# Nanobody changes against a CHRD domain-containing protein

The target is a CHRD domain-containing protein from Pseudomonadota.

Target sequence: MQSRAVSHLMTRLVLVGGALFFSITAHAGEADVVAATATKTGENTYRFDVTVAHDDTGWDHYANVWQVIGPDGAIIGERILAHPHVNEQPFTRSLSGVSIPTDITGVTLRAGDLVHEFGGAELYLELPSEVGQTVTVSD

The binder is a 113-residue nanobody, numbered sequentially along its chain rather than by an antibody scheme.

Starting design: QVQLQESGGGLVQAGGSLRLSCAASGNIYDLYSMGWYRQAPGKEREFVAAINRFGNTWYADSVKGRFTISRDNAKNTVYLQMNSLKPEDTAVYYCASGFYKYWGQGTQVTVSS

Co-folded model of the target and the binder:
């Protein structure tokens, strides 16, 4: 699923006795996964490099996690995003040593933020089959 | 509602060790992500260490090899073992949870030269 929920503030110009009313449209965006790379590092182990985009504003609203999700919805891996990245967007963080059973051939990458949790863009990635191989997907 | 209570801070000489504890209570989902942060006077809050539900850990470069985060899930307690302490480690140390929605009150660590 590739749809995004977007919140808007609208500003409308209204003149009442010399007062001005504005409707402002703003995105209250979710955290999006915009790229992901998986590297097979062992028979059942992988490294992920996941690129997240989010309009971080500070400690009250920032992308705080990304996750590796199996085909049944199980959380297989989880990378804590430890601080806001107001000026570094998009940004990439890695997670190594992710154990994935051999019967799983693909995973979904999703990101969360402090306010909206999960709900932004996700990416599906087919796992590399040979140790040392990489697979990269991008938005 | 999450409650986080730090303990174990104090005064220690450079080269010494301290172990901080963070007793946590609340919704289990809010306790999956736990971390330690610090703030010295006049400085910005600084990430120190984090641990997730899988036991993965992350450390600031300034503390790698000296500090170890761990957790005891039966006690809902997270620890920070601080070895080879330096005067620049002097700060108030905060425990955080819920992907850092919740914060403790802090415990002072002072490292004298």
């Amino acid at each position: 699923m590739q749809s995004r929920a977007v919140s808007h503030l609208m500003t409308r110009l209204v003149l009442v006795g010399g007062a001005l009313f504005f409707s402002i449209t703003a995105h209250a965006g979710e955290a999006d996964v915009v790229a992901a790379t998986a590297t097979k590092t062992g028979e059942n182990t992988y490294r992920f490099d996941v690129t997240v985009a989010h309009d971080d504003t500070g400690w009250d609203h920032y992308a705080n996690v990304w996750q590796v999700i199996g085909p049944d919805g199980a959380i297989i891996g989880e990378r804590i995003l430890a601080h806001p990245h107001v000026n570094e967007q998009p940004f990439t963080r890695s997670l190594s040593g992710v154990s994935i059973p051999t019967d799983i051939t693909g995973v979904t990458l999703r990101a969360g933020d402090l306010v909206h949790e999960f709900g932004g863009a996700e990416l599906y990635l087919e796992l590399p089959s040979e140790v040392g191989q990489t697979v990269t997907v991008s938005d | 509602q999450v409650q986080l209570q730090e303990s174990g801070g104090g005064l220690v000489q450079a080269g010494g060790s301290l172990r901080l504890s963070c007793a946590a209570s609340g919704n289990i989902y809010d306790l999956y992500s736990m971390g330690w942060y610090r703030q010295a006077p006049g400085k910005e809050r600084e990430f120190v260490a984090a641990i997730n539900r899988f036991g993965n850990t992350w450390y600031a470069d300034s503390v790698k090899g000296r500090f170890t985060i761990s957790r005891d899930n039966a006690k809902n307690t997270v620890y920070l073992q601080m070895n080879s302490l330096k005067p620049e480690d002097t700060a108030v140390y905060y425990c955080a949870s819920g992907f850092y929605k919740y914060w403790g009150q802090g415990t002072q660590v002072t490292v004298s030269s």

The site comprises target strand residues N64, V65, I76 to I80 and L95, and loop residues W59, Y62, I75, A82, L114 and E117. The nanobody meets it mainly through CDR2, CDR3 and framework residues. All structures and binding outcomes here come from a model, not from measurement.

Each mutant is made from, and compared with, the working design, meaning the best so far. Changes always refer to the binder.

1. Briefly: S33W, F54L and N56Y, and binding? Prediction: they impair it greatly. In the working design, CDR1 residue S33 rests on target I80, while in CDR2, F54 covers target I75 to E78 and N56 touches target L95. The mutant has no reliable placement, so its contacts are unknown. Crowding by the two new rings and loss of the broad phenyl surface are both possible causes.

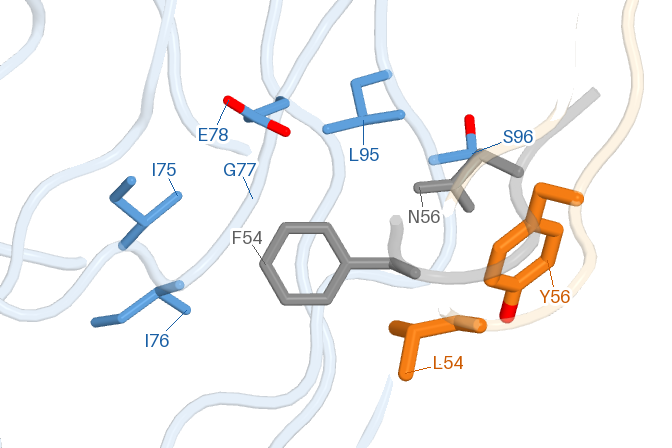
F54L and N56Y near target I75 to E78 and L95, with old side chains gray, new ones orange and target residues blue. Here and below, any dashes link polar atoms that lie close in one sampled model; the discussion ignores those that don't recur across predictions.

2. Characterise the effect of I51L, R53N and N56Y, all in CDR2. Prediction: very unfavourable, with no dependable pose. Binder I51 only grazes target I80, but R53 forms a salt bridge with target E78 that neutral asparagine cannot keep. N56Y is shared with mutant 1, hinting that tyrosine fits poorly beside target L95, though no change is isolated.

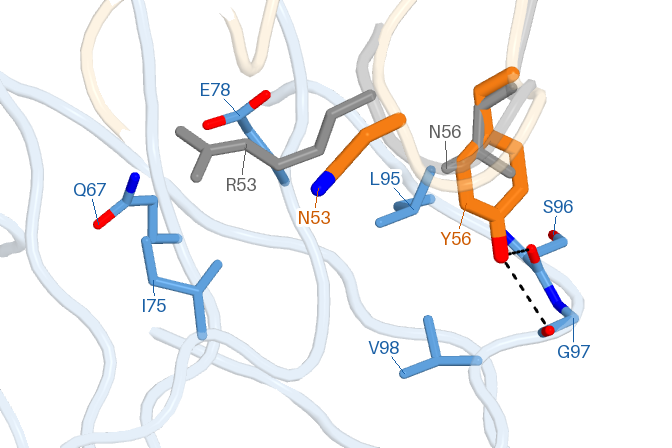
N56Y and R53N with target I75, E78 and L95.

3. Is the N52Y, F54L, K101A mutant expected to improve on the working design? Prediction: no, it is a long step backward, and the model cannot place it confidently. CDR2 residue N52 hydrogen-bonds to the backbone of target E78 and packs against I80, a close fit that tyrosine may be too large for. Position 54 again loses its ring, while CDR3 residue K101 has only slight contact with target L114 to give up.

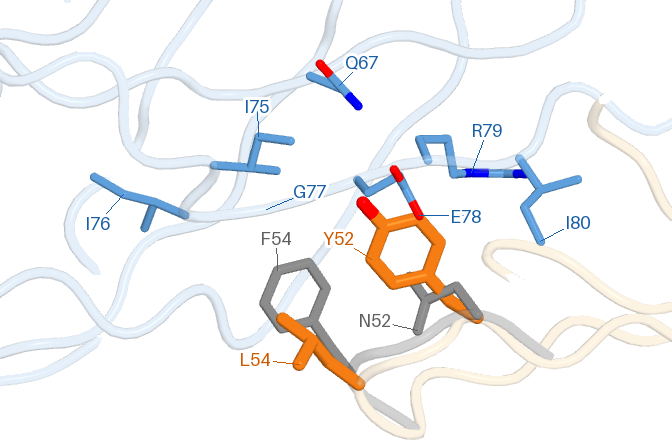
N52Y and F54L, laid onto the working design's pose, with target I75 to I80.

4. Is the N52H, F54E, Y100I mutant a gain or a loss for binding? Prediction: seemingly a heavy loss, with no settled pose. Histidine may not reproduce the backbone bond of binder N52, and glutamate at 54 would bring charge to a greasy patch beside the target's acidic E78. CDR3 residue Y100 also gives up the ring it lays on target I80.

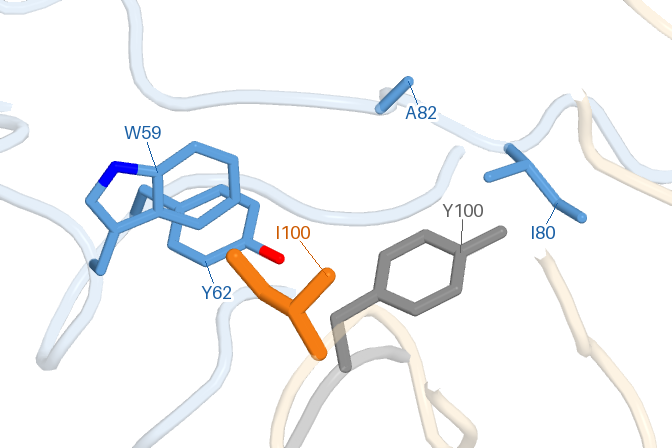
Y100I, laid onto the working design's pose, with target W59, Y62, I80 and A82.

5. Briefly: F54N, W58E and Y100N, and binding? Prediction: they impair it severely, leaving the pose uncertain. Three aromatic residues turn polar at once, including CDR2 residue W58, which lies across target R79, I80 and L95. The combined loss of nonpolar surface may be too much, but the result cannot be pinned on any one change.

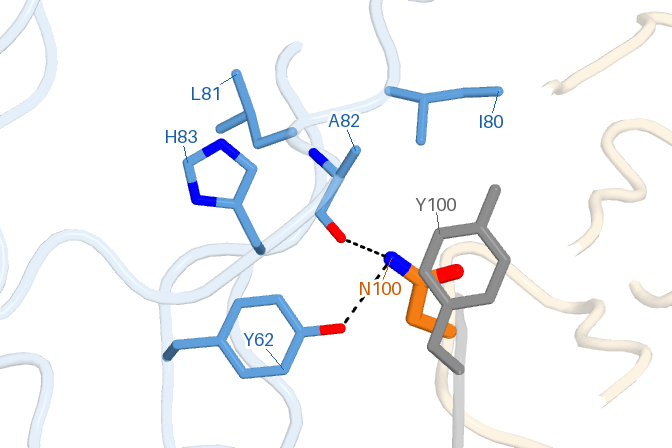
Y100N with target Y62 and I80 to H83.

6. Characterise the effect of I51V, N56D and W58L. Prediction: strongly unfavourable, and no credible complex emerges. Valine trims a binder residue that hardly reaches target I80. More plausibly, aspartate is unwelcome beside hydrophobic target L95, or leucine covers less of R79 and I80 than tryptophan while offering no polar bond in return.

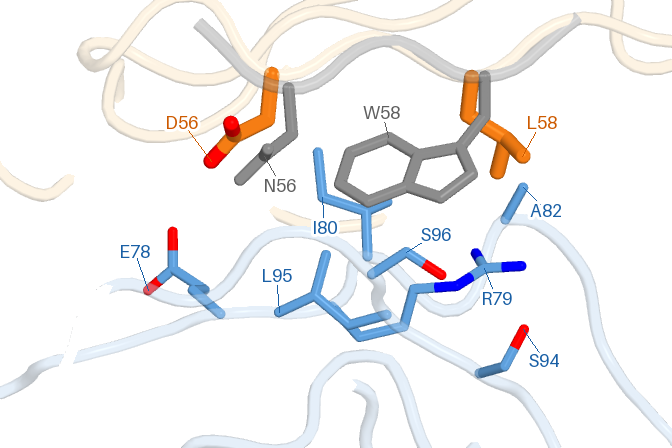
W58L and N56D, laid onto the working design's pose, with target E78 to I80 and L95.

7. Would the W58Q, G98I, F99N mutant improve on the working design? Prediction: no, a step backward. Binder Q58 keeps target R79 and I80 and bonds to the I80 backbone, but lets go of L95. In CDR3, F99 packs on target N64, V65 and E78, whereas N99 merely brushes them. Its backbone bond to N64 passes to I98, which also touches I80, unlike the glycine it replaces. Binder Y32 and S33 gain contact with target E78, but N52, F54 and Y100 each lose some packing. The new contacts apparently do not repay the lost aromatic packing.

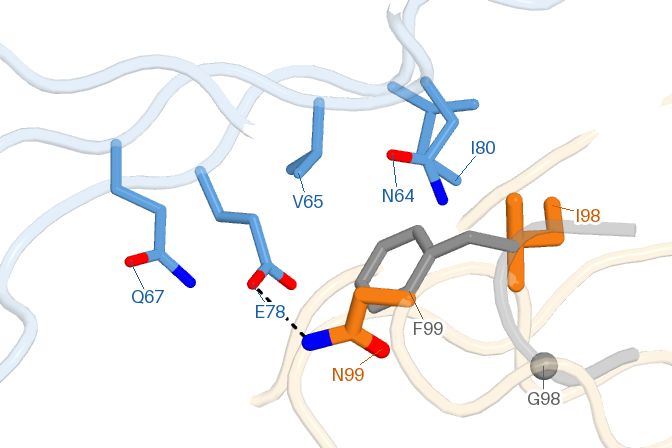
F99N and G98I with target N64, V65, E78 and I80.

8. Is the I51T, W58E, Y100A mutant a gain or a loss? Prediction: seemingly a gain. Binder E58 gives up target L95 but still packs on R79 and I80, and adds a salt bridge to R79. T51 stays marginal, and A100 leaves target I80, just skimming Y62 and L114. The charge pair is the likeliest benefit, although it is not isolated and did not rescue mutant 5. Evidently the rings at 58 and 100 are dispensable. All three changes enter the working design.

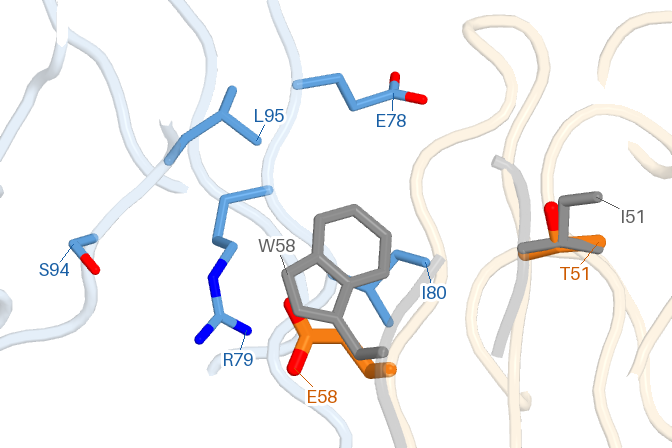
W58E and I51T with target E78, R79, I80 and L95.

9. Briefly: N52Y, F54V and F99Y, and binding? Prediction: they impair it greatly, with no trustworthy pose. Binder F99, which now also touches target I80, gains only a hydroxyl. The harsher changes are in CDR2, where tyrosine replaces the amide bonded to the target E78 backbone and valine is probably too short to span I75 to E78.

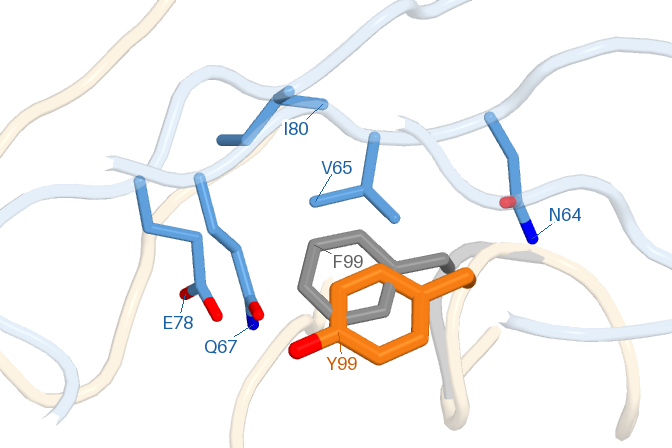
F99Y, laid onto the working design's pose, with target N64, V65, E78 and I80.

10. Characterise the effect of N52H, N56D and F99K. Prediction: very unfavourable, and the binder's position is unresolved. Lysine could in principle pair with target E78, but it lacks the flat face that F99 presents to V65 and I80. Both CDR2 changes have appeared in earlier losses, so the cause stays ambiguous.

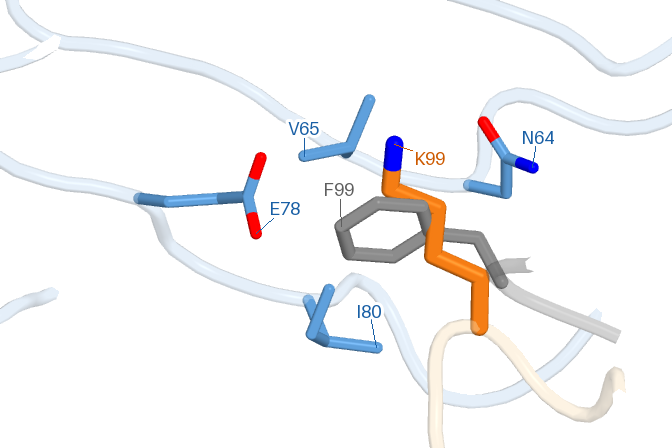
F99K with target N64, V65, E78 and I80.

11. Is the F54E, G98R, F99T mutant expected to be an improvement? Prediction: no, it falls far behind and cannot be placed reliably. The binder loses the rings over both target I75 to E78 and target N64 and V65. A long arginine also replaces a glycine lying close to N64, where room may be limited.

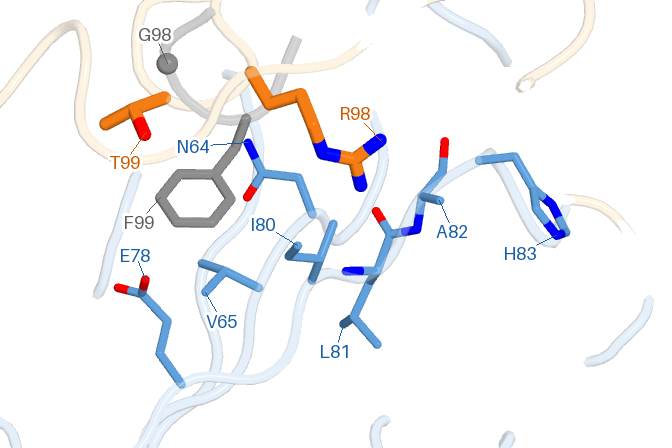
F99T and G98R, laid onto the working design's pose, with target N64, V65, E78 and I80.

12. Is the T51W, R53H, N56F mutant a gain or a loss? Prediction: seemingly a loss. Binder W51 remains peripheral despite its size, and H53 drops the salt bridge to target E78. F56 extends from target L95 to R79 and I80, while E58 loses I80, suggesting that the ring displaces its neighbour. New contacts from binder S33 to I80 and N52 to E78 evidently fall short of compensating.

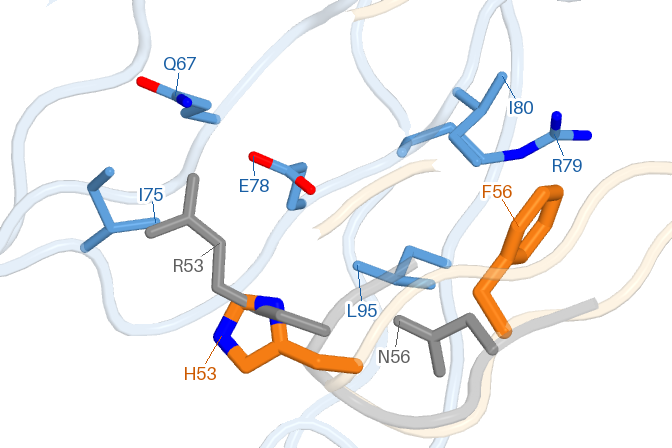
N56F and R53H with target E78, R79, I80 and L95.

13. Briefly: Y29F, T51I and N56E, and binding? Prediction: they impair it greatly. CDR1 position 29 makes no lasting contact either way, and 51 still just grazes target I80. Binder E56 loses its packing on target L95 and sits near E78, where like charges may repel. Binder S33 picks up target I80 as E58 loses it.

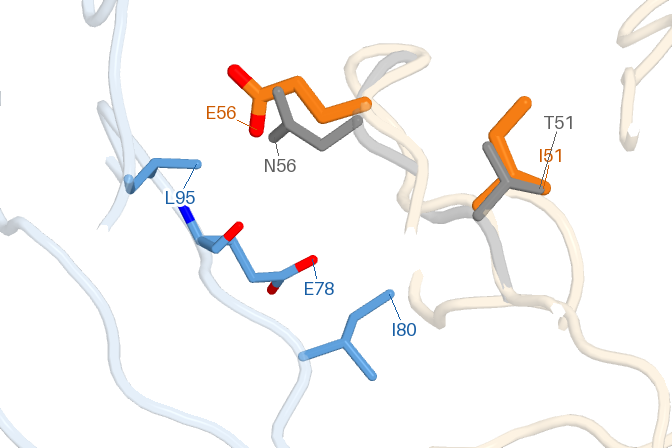
N56E and T51I with target E78, I80 and L95.

14. Characterise the effect of S33G, R53N and F99Y. Prediction: favourable, binding improves. Binder Y99 keeps all the contacts of phenylalanine and adds a hydrogen bond to target E78. Neither G33 nor N53 holds a steady contact, so the R53 salt bridge proves expendable. Unchanged N56 now packs on target R79 and I80 and bonds to the I80 backbone, while framework Y37 loses its bond to the target A82 backbone. The new hydrogen bonds may explain the gain, and mutants 2 and 9 probably suffer from their other changes. All three changes join the working design.

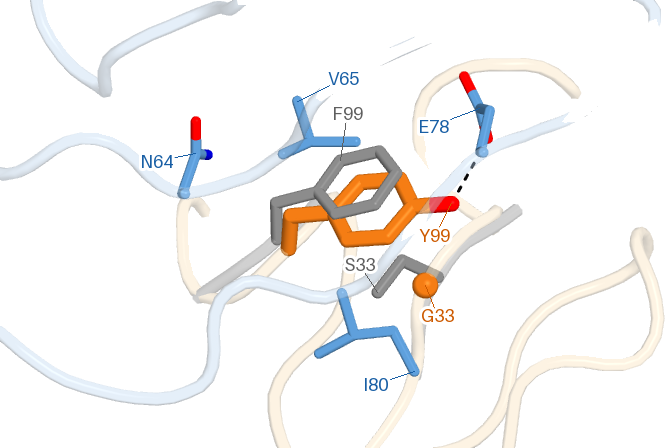
F99Y and S33G with target N64, V65, E78 and I80.

15. Would the Y32N, N56I, E58L mutant improve on the working design? Prediction: no, a long step backward. CDR1 residue N32 gains a hydrogen bond to target E78, which tyrosine scarcely reaches. However, I56 keeps only target L95, losing the I80 backbone bond, and L58 keeps only I80, losing the R79 salt bridge. This stretch seems to need polar partners as well as packing.

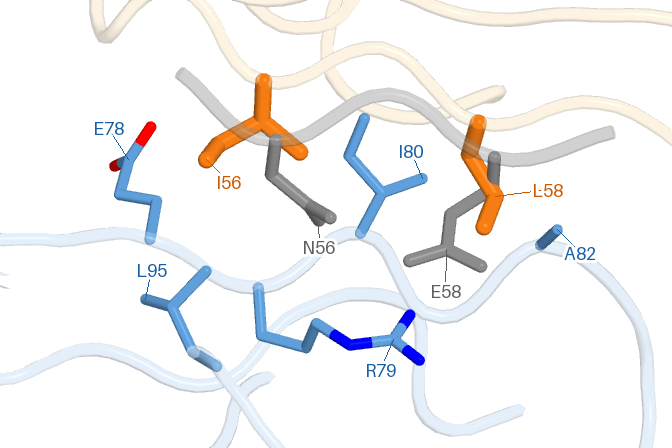
N56I and E58L with target E78, R79, I80 and L95.

16. Is the G33L, F54N, Y99F mutant a gain or a loss? Prediction: seemingly a large loss, with no reliable pose. Y99F removes the hydroxyl available to target E78, and G33L adds bulk near I80. Since earlier working designs tolerate F99, suspicion falls on the leucine or on the missing ring at 54.

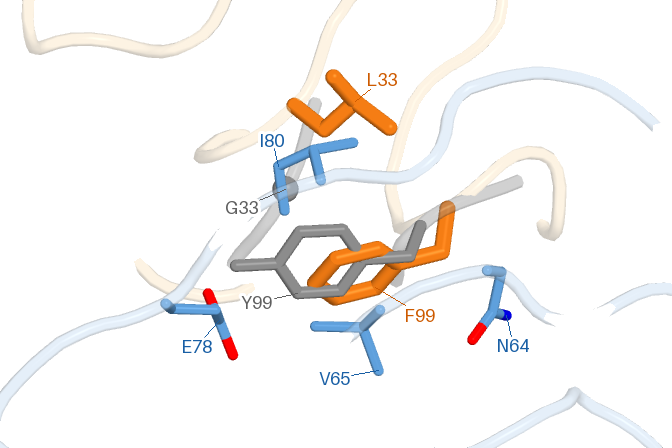
Y99F and G33L with target N64, V65, E78 and I80.

17. Briefly: T51I, F54N and A100N, and binding? Prediction: they impair it severely, and the pose is again uncertain. Binder T51 and A100 lie at the margins, near target I80 and near Y62 and L114 respectively. The likeliest cause is F54N, which puts a small amide over the nonpolar surface of target I75, I76 and G77.

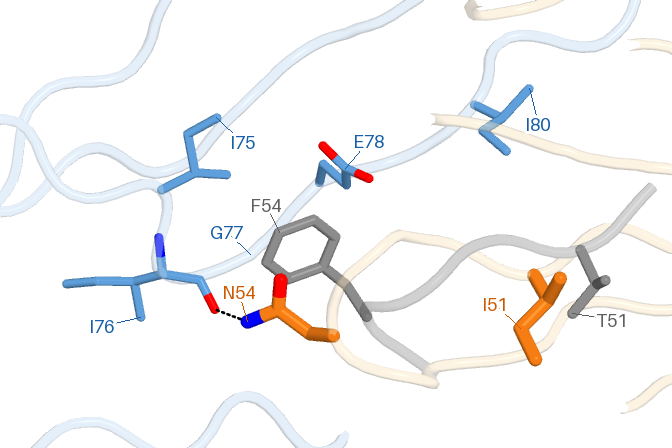
F54N and T51I with target I75 to E78 and I80.

The best design overall is mutant 14, carrying S33G, I51T, R53N, W58E, F99Y and Y100A. It is predicted to bind far better than the start, with a confidently modelled interface.

Final design: QVQLQESGGGLVQAGGSLRLSCAASGNIYDLYGMGWYRQAPGKEREFVAATNNFGNTEYADSVKGRFTISRDNAKNTVYLQMNSLKPEDTAVYYCASGYAKYWGQGTQVTVSS

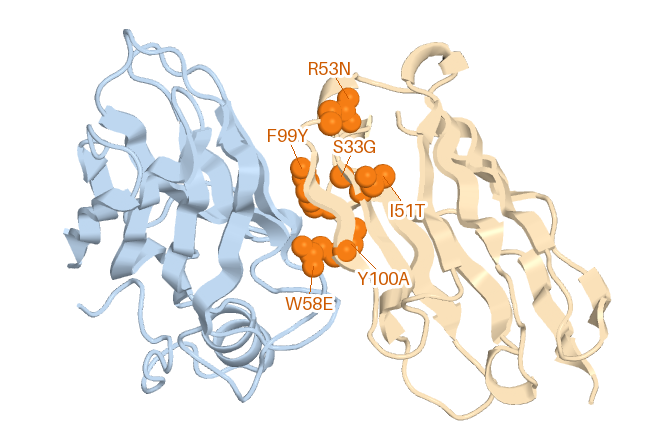
The final complex, with the target pale blue, the binder pale orange and side chains that differ from the start as orange spheres.

The predictions favor a binder that grips the target's I75 to I80 stretch with two rings and several polar bonds. Phenylalanine at binder 54 covers I75 to E78, and tyrosine at 99 packs on N64, V65 and I80 while bonding to E78. Asparagines at 52 and 56 bond to the target backbone, and glutamate at 58 pairs with R79. Around these, binder A50 touches target I80, Y37 and R45 pack on W59, F47 rests on A82, and K101 pairs with E117. Binder positions 33, 51, 53 and 100 can be small or neutral.

The predictions argue against replacing F54 or N52, putting acidic or bulky hydrophobic residues at 56, using leucine at 58, or removing the ring at 99. Every mutant combines several changes, so these preferences are inferred from recurring patterns.